Nanobody variants against NADH dehydrogenase [ubiquinone] 1 alpha subcomplex subunit 2

Target sequence: MSAAASVKLARHLKELRIHLCQRSPASQGVRDFIANHYVALKSANPGLSILIRECSNAPAALHARYERGREQAFDLSNATSEQVLQTVVQQANR

Starting nanobody (VHH) sequence: EVQLVESGGRLVRTGGSLRLSCAASGFTFSIDATGWFRQAPGKEREVVAAIFSSGGTMWHADFVKGRFTISRDNAKNTVYLQMNSLKPEDTAVYYCAAVVEESPWSDKLYWGQGTQVTVSS

Modelled complex:
Amino acid sequence: MSAAASVKLARHLKELRIHLCQRSPASQGVRDFIANHYVALKSANPGLSILIRECSNAPAALHARYERGREQAFDLSNATSEQVLQTVVQQANR
Amino acid sequence: EVQLVESGGRLVRTGGSLRLSCAASGFTFSIDATGWFRQAPGKEREVVAAIFSSGGTMWHADFVKGRFTISRDNAKNTVYLQMNSLKPEDTAVYYCAAVVEESPWSDKLYWGQGTQVTVSS
Repeated sequence: MSAAASVKLARHLKELRIHLCQRSPASQGVRDFIANHYVALKSANPGLSILIRECSNAPAALHARYERGREQAFDLSNATSEQVLQTVVQQANR
Repeated sequence: EVQLVESGGRLVRTGGSLRLSCAASGFTFSIDATGWFRQAPGKEREVVAAIFSSGGTMWHADFVKGRFTISRDNAKNTVYLQMNSLKPEDTAVYYCAAVVEESPWSDKLYWGQGTQVTVSS
């Protein structure tokens, strides 16, 4: 069973936006994360919007929005799929 | 509104094959991903396989690797799960789920009603 399938994120986390370039090597880990973990993570957290945004030359990044409009951003350039998952679970989930 | 309808579940013998179908309708926005989940009696629902609209990338859980294959027919808005080498442990209700964008800032997870797969020894 995938680790992402059992991960419940905090209720105060309202939205994740994942930015990536369709082709760049720096976004490869984000593309892998989407393939390996996204559906399971979404299914475990149905009230959390997890939006995928691909653009040419977009830097790989994670943007989190919380209750009361608080926001954070995390650099995902050259992260592996597992590092992206850990950023979501350990850093954005705070 | 958005509806997902599974079909194809039935009784088969160990070693047999089945193909499940998930037909999507009623959406006016994009579907970002479609997945198959299963739930055996007394167990939690678990993800089996997923396919993503971006690039058509596919994912399969380790416990079904080499036996199950997810695929998509975009013309029919239908996702399939080809199940080969079935084992009694694969007995479960299989659910289709889709992540549908409802606005530039929101998505929603939709579930089908489920289709029963029973594998006899």

The site on this NADH dehydrogenase subunit spans a helix carrying A35, Y38, V39 and K42, a loop around S49, and strands carrying R17 and I50 to E54. The binder meets it with its three CDR loops and framework residue F37. Numbering runs sequentially along each chain and follows no antibody scheme. All structures and binding outcomes here are computed, not measured. Each step mutates the current lead, which at first is the starting nanobody.

Step 1. Would you expect S106D with L109P to help the binder engage the target?

Prediction: No, the pair should hinder engagement. In the lead's CDR3, S106 grazes target S49 and L51, and L109 rests against target P46. The variant cannot be placed reliably. Proline may distort the loop, but neither mutation can be blamed individually.

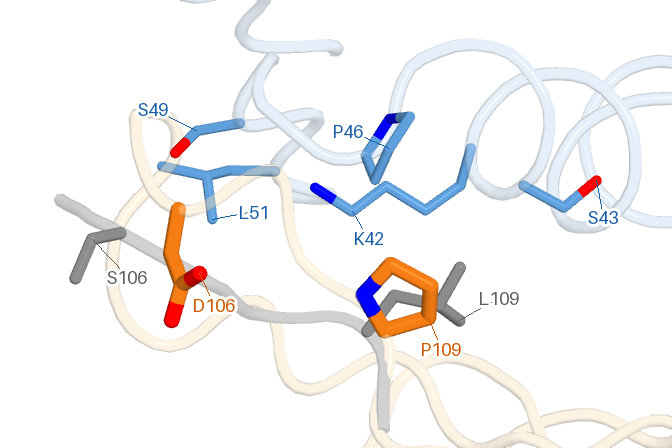
L109P and S106D, overlaid on the earlier design's pose near target K42, P46, S49 and L51, with old side chains gray, new ones orange and target residues blue. Each close-up shows one of several predicted models, with close polar atoms joined by dashes; the description keeps to bonds found in a majority of the models.

Step 2. What is the verdict on G35Q with L109Q: tighter, looser or the same binding?

Prediction: Looser. Binder G35, in CDR1, has no consistent target contact, while L109 lies against target P46. Glutamine adds bulk at one position and polarity at the other. Either could matter, and no dependable bound structure emerges to tell them apart.

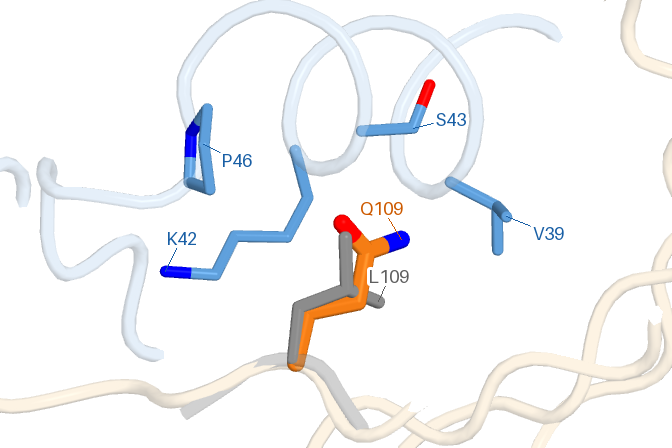
L109Q, overlaid on the earlier design's pose near target V39, K42, S43 and P46.

Step 3. Does the binder's D32E variant retain less affinity than the current lead?

Prediction: No, it holds more. In CDR1, D32 only brushes target Y38, whereas E32 lies against target I52 and hydrogen bonds to its backbone. The charge is unchanged, so the extra methylene probably helps by extending the side chain's reach. D32E is carried forward.

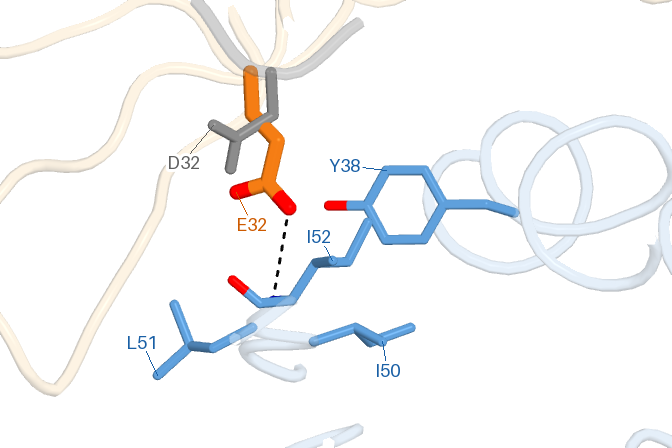
Binder D32E beside target Y38, I50, L51 and I52.

Step 4. You need a binder at least as good as the current lead. Does A33K with P104T clear that bar?

Prediction: No, it falls far short. In CDR1, A33 lightly touches target Y38 and V39, and in CDR3, P104 makes a backbone hydrogen bond to target R53. The variant's position is uncertain. Lysine may crowd the helix, or losing proline may loosen the loop.

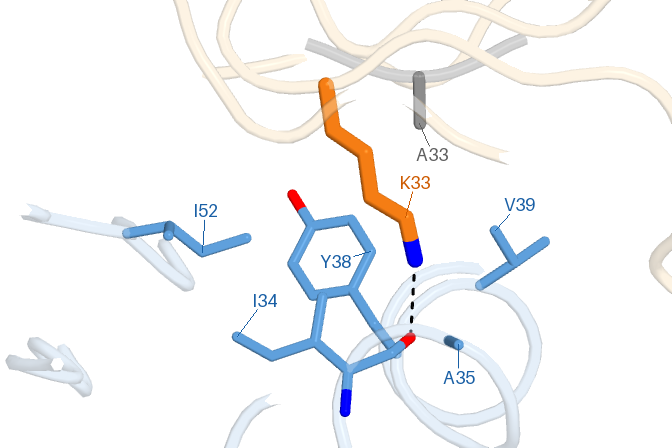
A33K beside target I34, A35, Y38, V39 and I52.

Step 5. What does D107E do to affinity for the target?

Prediction: Lowers it. In CDR3, D107 forms a salt bridge with target K42 and a hydrogen bond to the target's I50 backbone. E107 keeps both, and binder W111 gains contact with target S43. However, binder E32 loses its hydrogen bond to target I52, and E101 its salt bridge with target R53. The longer acid may shift the binder.

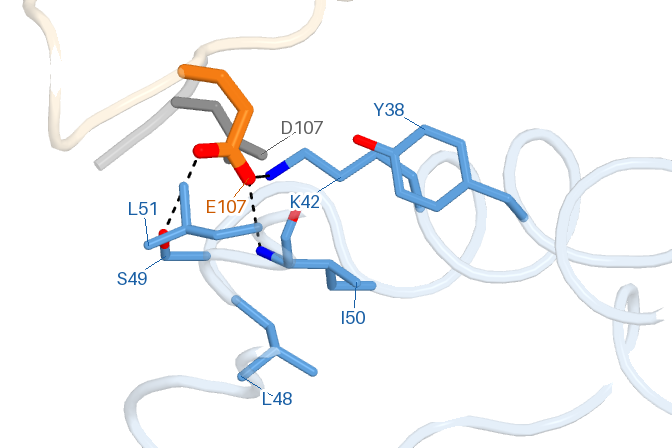
D107E beside target K42, S49, I50 and L51.

Step 6. Put simply, what do M58T and P104E together do to affinity?

Prediction: They raise it. Position 58, in CDR2, makes no lasting target contact before or after. E104 keeps proline's backbone hydrogen bond to target R53 and adds one to target R17, although binder E32 loses its bond to target I52. An acid may suit these arginines, but the credit cannot be divided. Both mutations join the lead.

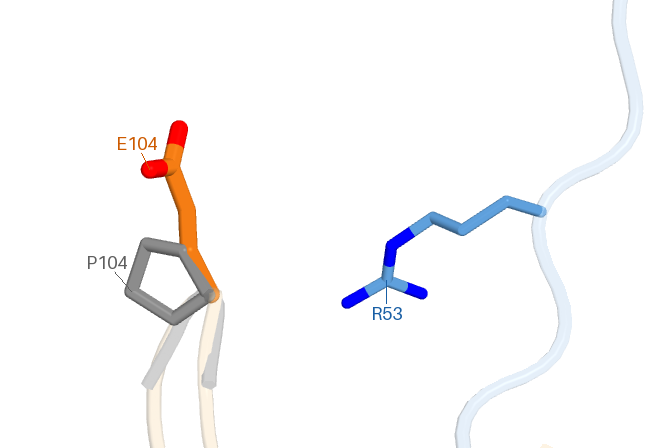
P104E beside target R53.

Step 7. Would you expect E101R to help the binder engage the target?

Prediction: No, it should hinder engagement. This CDR3 mutation trades a salt bridge with target R53 for contact with target L51. Backbone hydrogen bonds from binder E104 to target R17 and from binder D107 to target S49 also go. Losing the charge pair probably contributes.

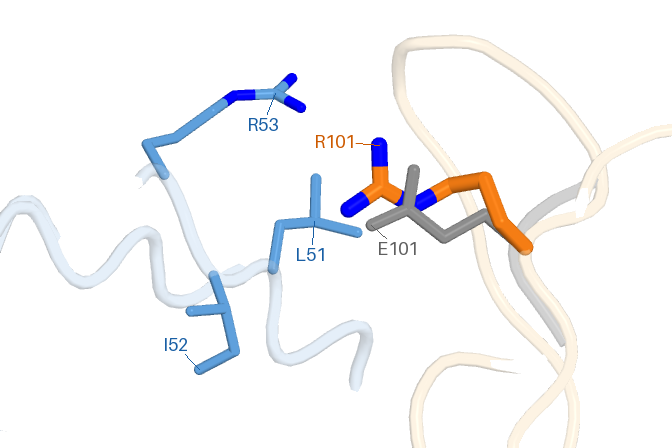
E101R beside target L51, I52 and R53.

Step 8. Is binding tighter, looser or the same with S103K and W105V?

Prediction: Much looser. In CDR3, S103 skims target R53, and W105 leans on target R17. The variant has no trustworthy bound arrangement. Lysine brings positive charge toward the arginines and valine removes a broad aromatic surface, so either could be responsible.

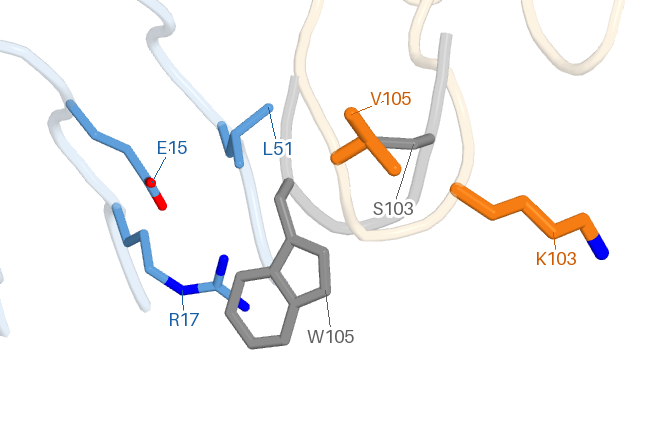
W105V and S103K with target E15, R17 and L51.

Step 9. Does the E101W variant retain less affinity than the current lead?

Prediction: Yes, far less. Tryptophan lies against target L51 and R53 but cannot form glutamate's salt bridge. Binder E32, W59 and L109 gain contacts, while F37, A50 and E104 lose theirs with target S43, V39 and R17, respectively. The bulky ring seems to rearrange the interface at a net cost.

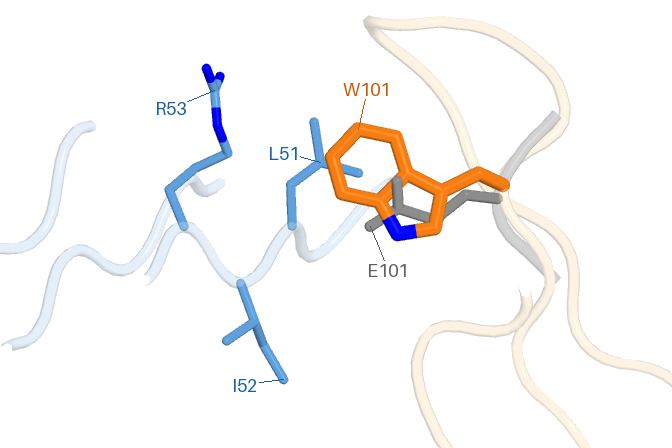
E101W beside target L51, I52 and R53.

Step 10. If the current lead sets the bar, does S103E clear it?

Prediction: No, it misses by a wide margin. Binder S103 has only marginal contact with target R53, and an acid might seem a natural partner. Yet the variant cannot be positioned with confidence. The contacts do not explain this, though the loop may need a small residue here.

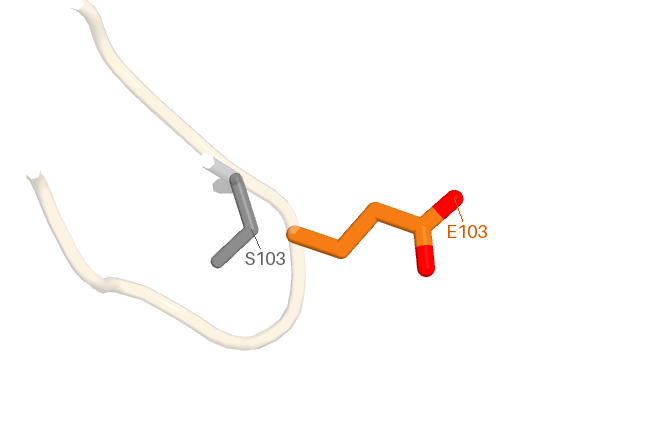
S103E, with no target residue close enough to be drawn.

Step 11. What does E101D do to affinity for the target?

Prediction: Lowers it sharply. Aspartate, like glutamate, forms a salt bridge with target R53, so the contacts leave the drop unexplained. With arginine and tryptophan also faring poorly, the inference is that glutamate's length matters as well as its charge.

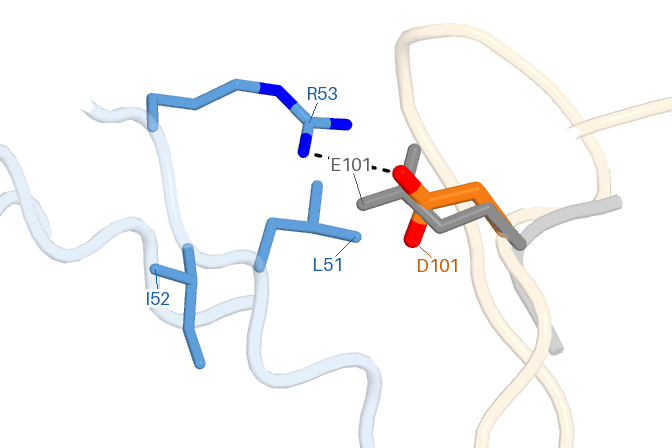
E101D beside target L51, I52 and R53.

Step 12. In basic terms, how does E101R with D107N affect affinity?

Prediction: Reduces it. R101 again touches target L51 in place of pairing with target R53. N107 hydrogen bonds to target Y38, K42, S49 and I50 but, being neutral, gives up the K42 salt bridge. E101R is unfavorable alone, so the effect of D107N is unclear.

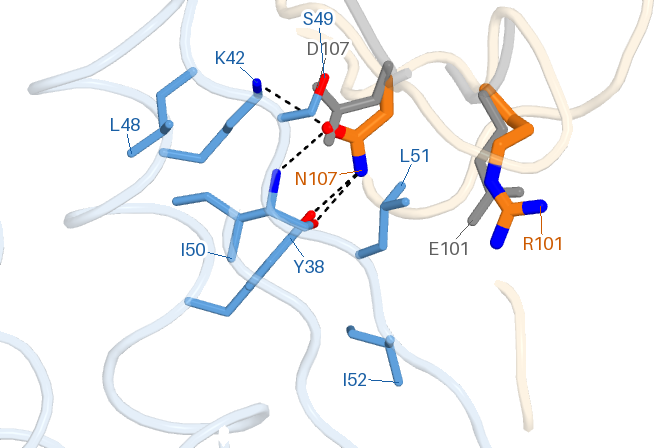
D107N and E101R with target Y38, K42, S49, I50 and L51.

Step 13. Should A33S with L109Q help the binder engage the target?

Prediction: No, it should greatly hinder engagement. In the current lead, A33 sits against target Y38 and L109 against target S43. Both become polar, and no convincing complex results. Nonpolar side chains may suit these positions better, though neither mutation is tested alone.

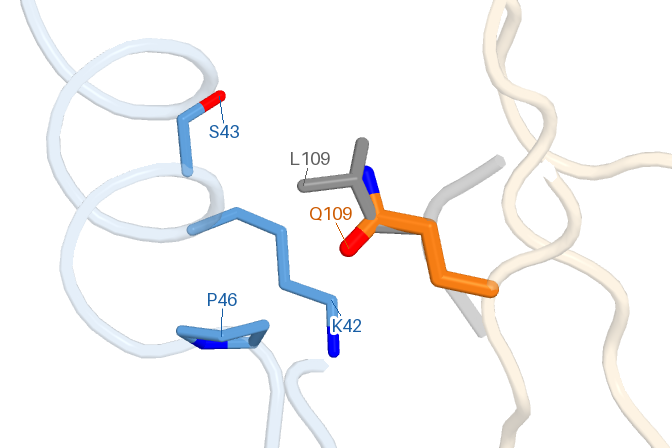
L109Q beside target K42, S43 and P46.

Step 14. What is the verdict on T57D with W105D: tighter, looser or the same?

Prediction: Tighter. In CDR2, T57 hardly reaches target A35, whereas D57 hydrogen bonds to target Q28. In CDR3, D105 replaces tryptophan's packing against target R17 with a salt bridge. Binder F52 also shifts from target A35, Y38 and V39 to L20, R31 and I52. Together these changes apparently outweigh having D57 near target D32 and D105 near target E15, both like-charge pairs. Both mutations are carried forward.

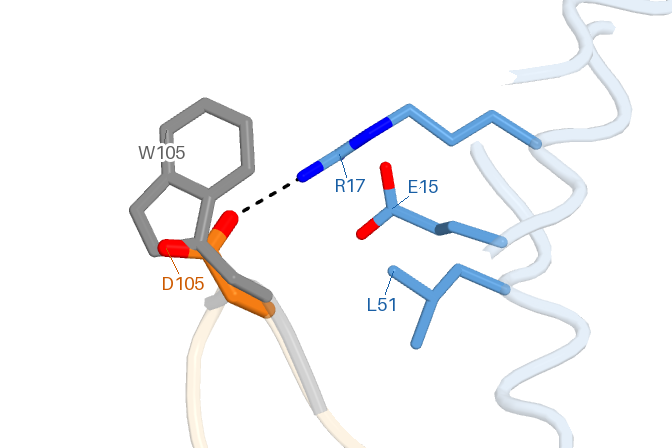
W105D beside target E15, R17 and L51.

Step 15. Does the S106R variant hold less affinity than the current lead?

Prediction: Yes, it retains less. Serine and arginine alike only graze target S49 and L51, so local contacts offer no explanation. Binder F52 moves back to target A35, Y38 and V39, which suggests a wider change in fit.

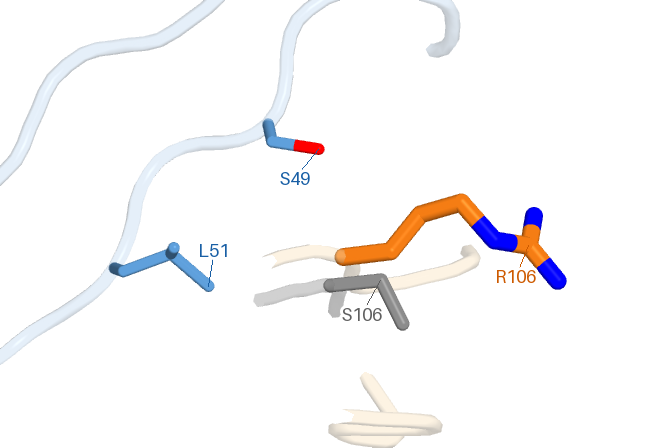
S106R beside target S49 and L51.

Step 16. Is a binder with E32D and E104Q at least as good as the current lead?

Prediction: No, it falls far short. Shortening binder residue 32 swaps contact with target I52 for a faint touch on Y38. Q104 loses its charge but keeps the backbone hydrogen bond to target R53, and binder F52 loses target L20, R31 and I52. Step 3 suggests that E32D contributes, and E104Q may too.

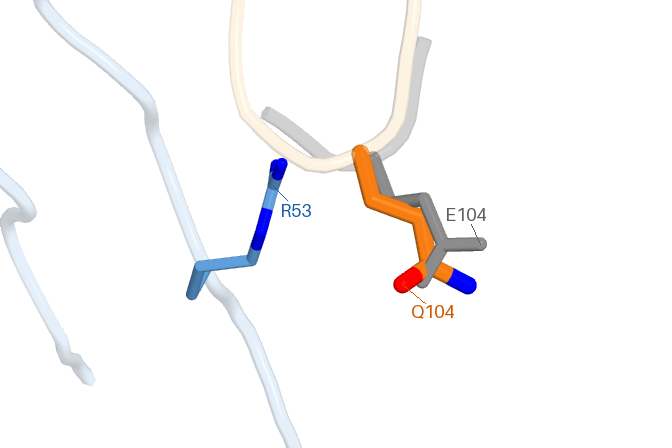
E104Q beside target R53.

Step 17. What does W59M do to affinity for the target?

Prediction: Lowers it. In CDR2, W59 spreads across target A3, A4, A35 and N36, while methionine reaches only A35. Binder A33 loses target Y38, and F52 slips back toward target A35, Y38 and V39. A slim, flexible chain probably cannot replace the broad ring.

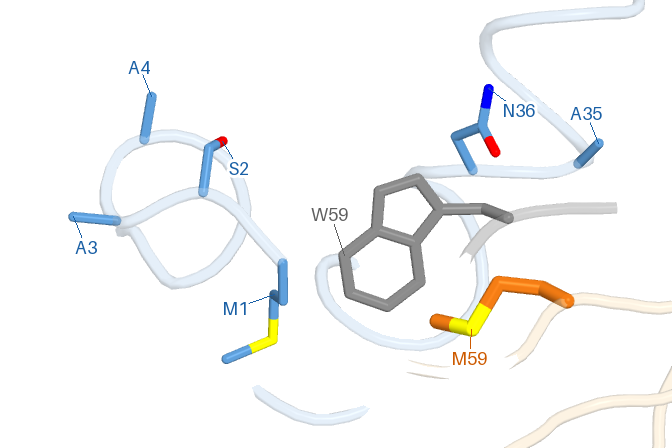
W59M beside target A3, A4, A35 and N36.

The best design overall is the step 14 variant, which carries D32E, T57D, M58T, P104E and W105D. It is predicted to bind far better than the start, with a confidently modelled interface.

Final sequence: EVQLVESGGRLVRTGGSLRLSCAASGFTFSIEATGWFRQAPGKEREVVAAIFSSGGDTWHADFVKGRFTISRDNAKNTVYLQMNSLKPEDTAVYYCAAVVEESEDSDKLYWGQGTQVTVSS

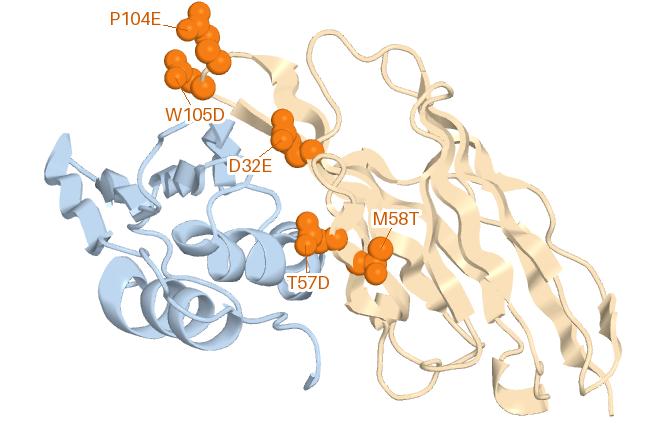
The whole final complex, with the target pale blue, the binder pale orange and side chains that differ from the start as orange spheres.

Against this target, the predictions favor an acidic CDR3 facing the basic residues: binder E101 with target R53, D105 with target R17, and D107 with target K42. Length matters alongside charge, with glutamate preferred at binder positions 32 and 101 and aspartate at 107. Binder T58 with E104, and D57 with D105, are supported only as pairs.

Along the target helix, the favored design uses aromatic binder residues, F37, F52 and W59, although only W59 is tested by substitution. It also keeps a small A33 and a nonpolar L109, on evidence from paired mutations. In the binder, the predictions argue against swapping one acid for the other casually, reversing charge or adding bulk at 101, trimming W59, and putting long charged side chains in place of S103 or S106.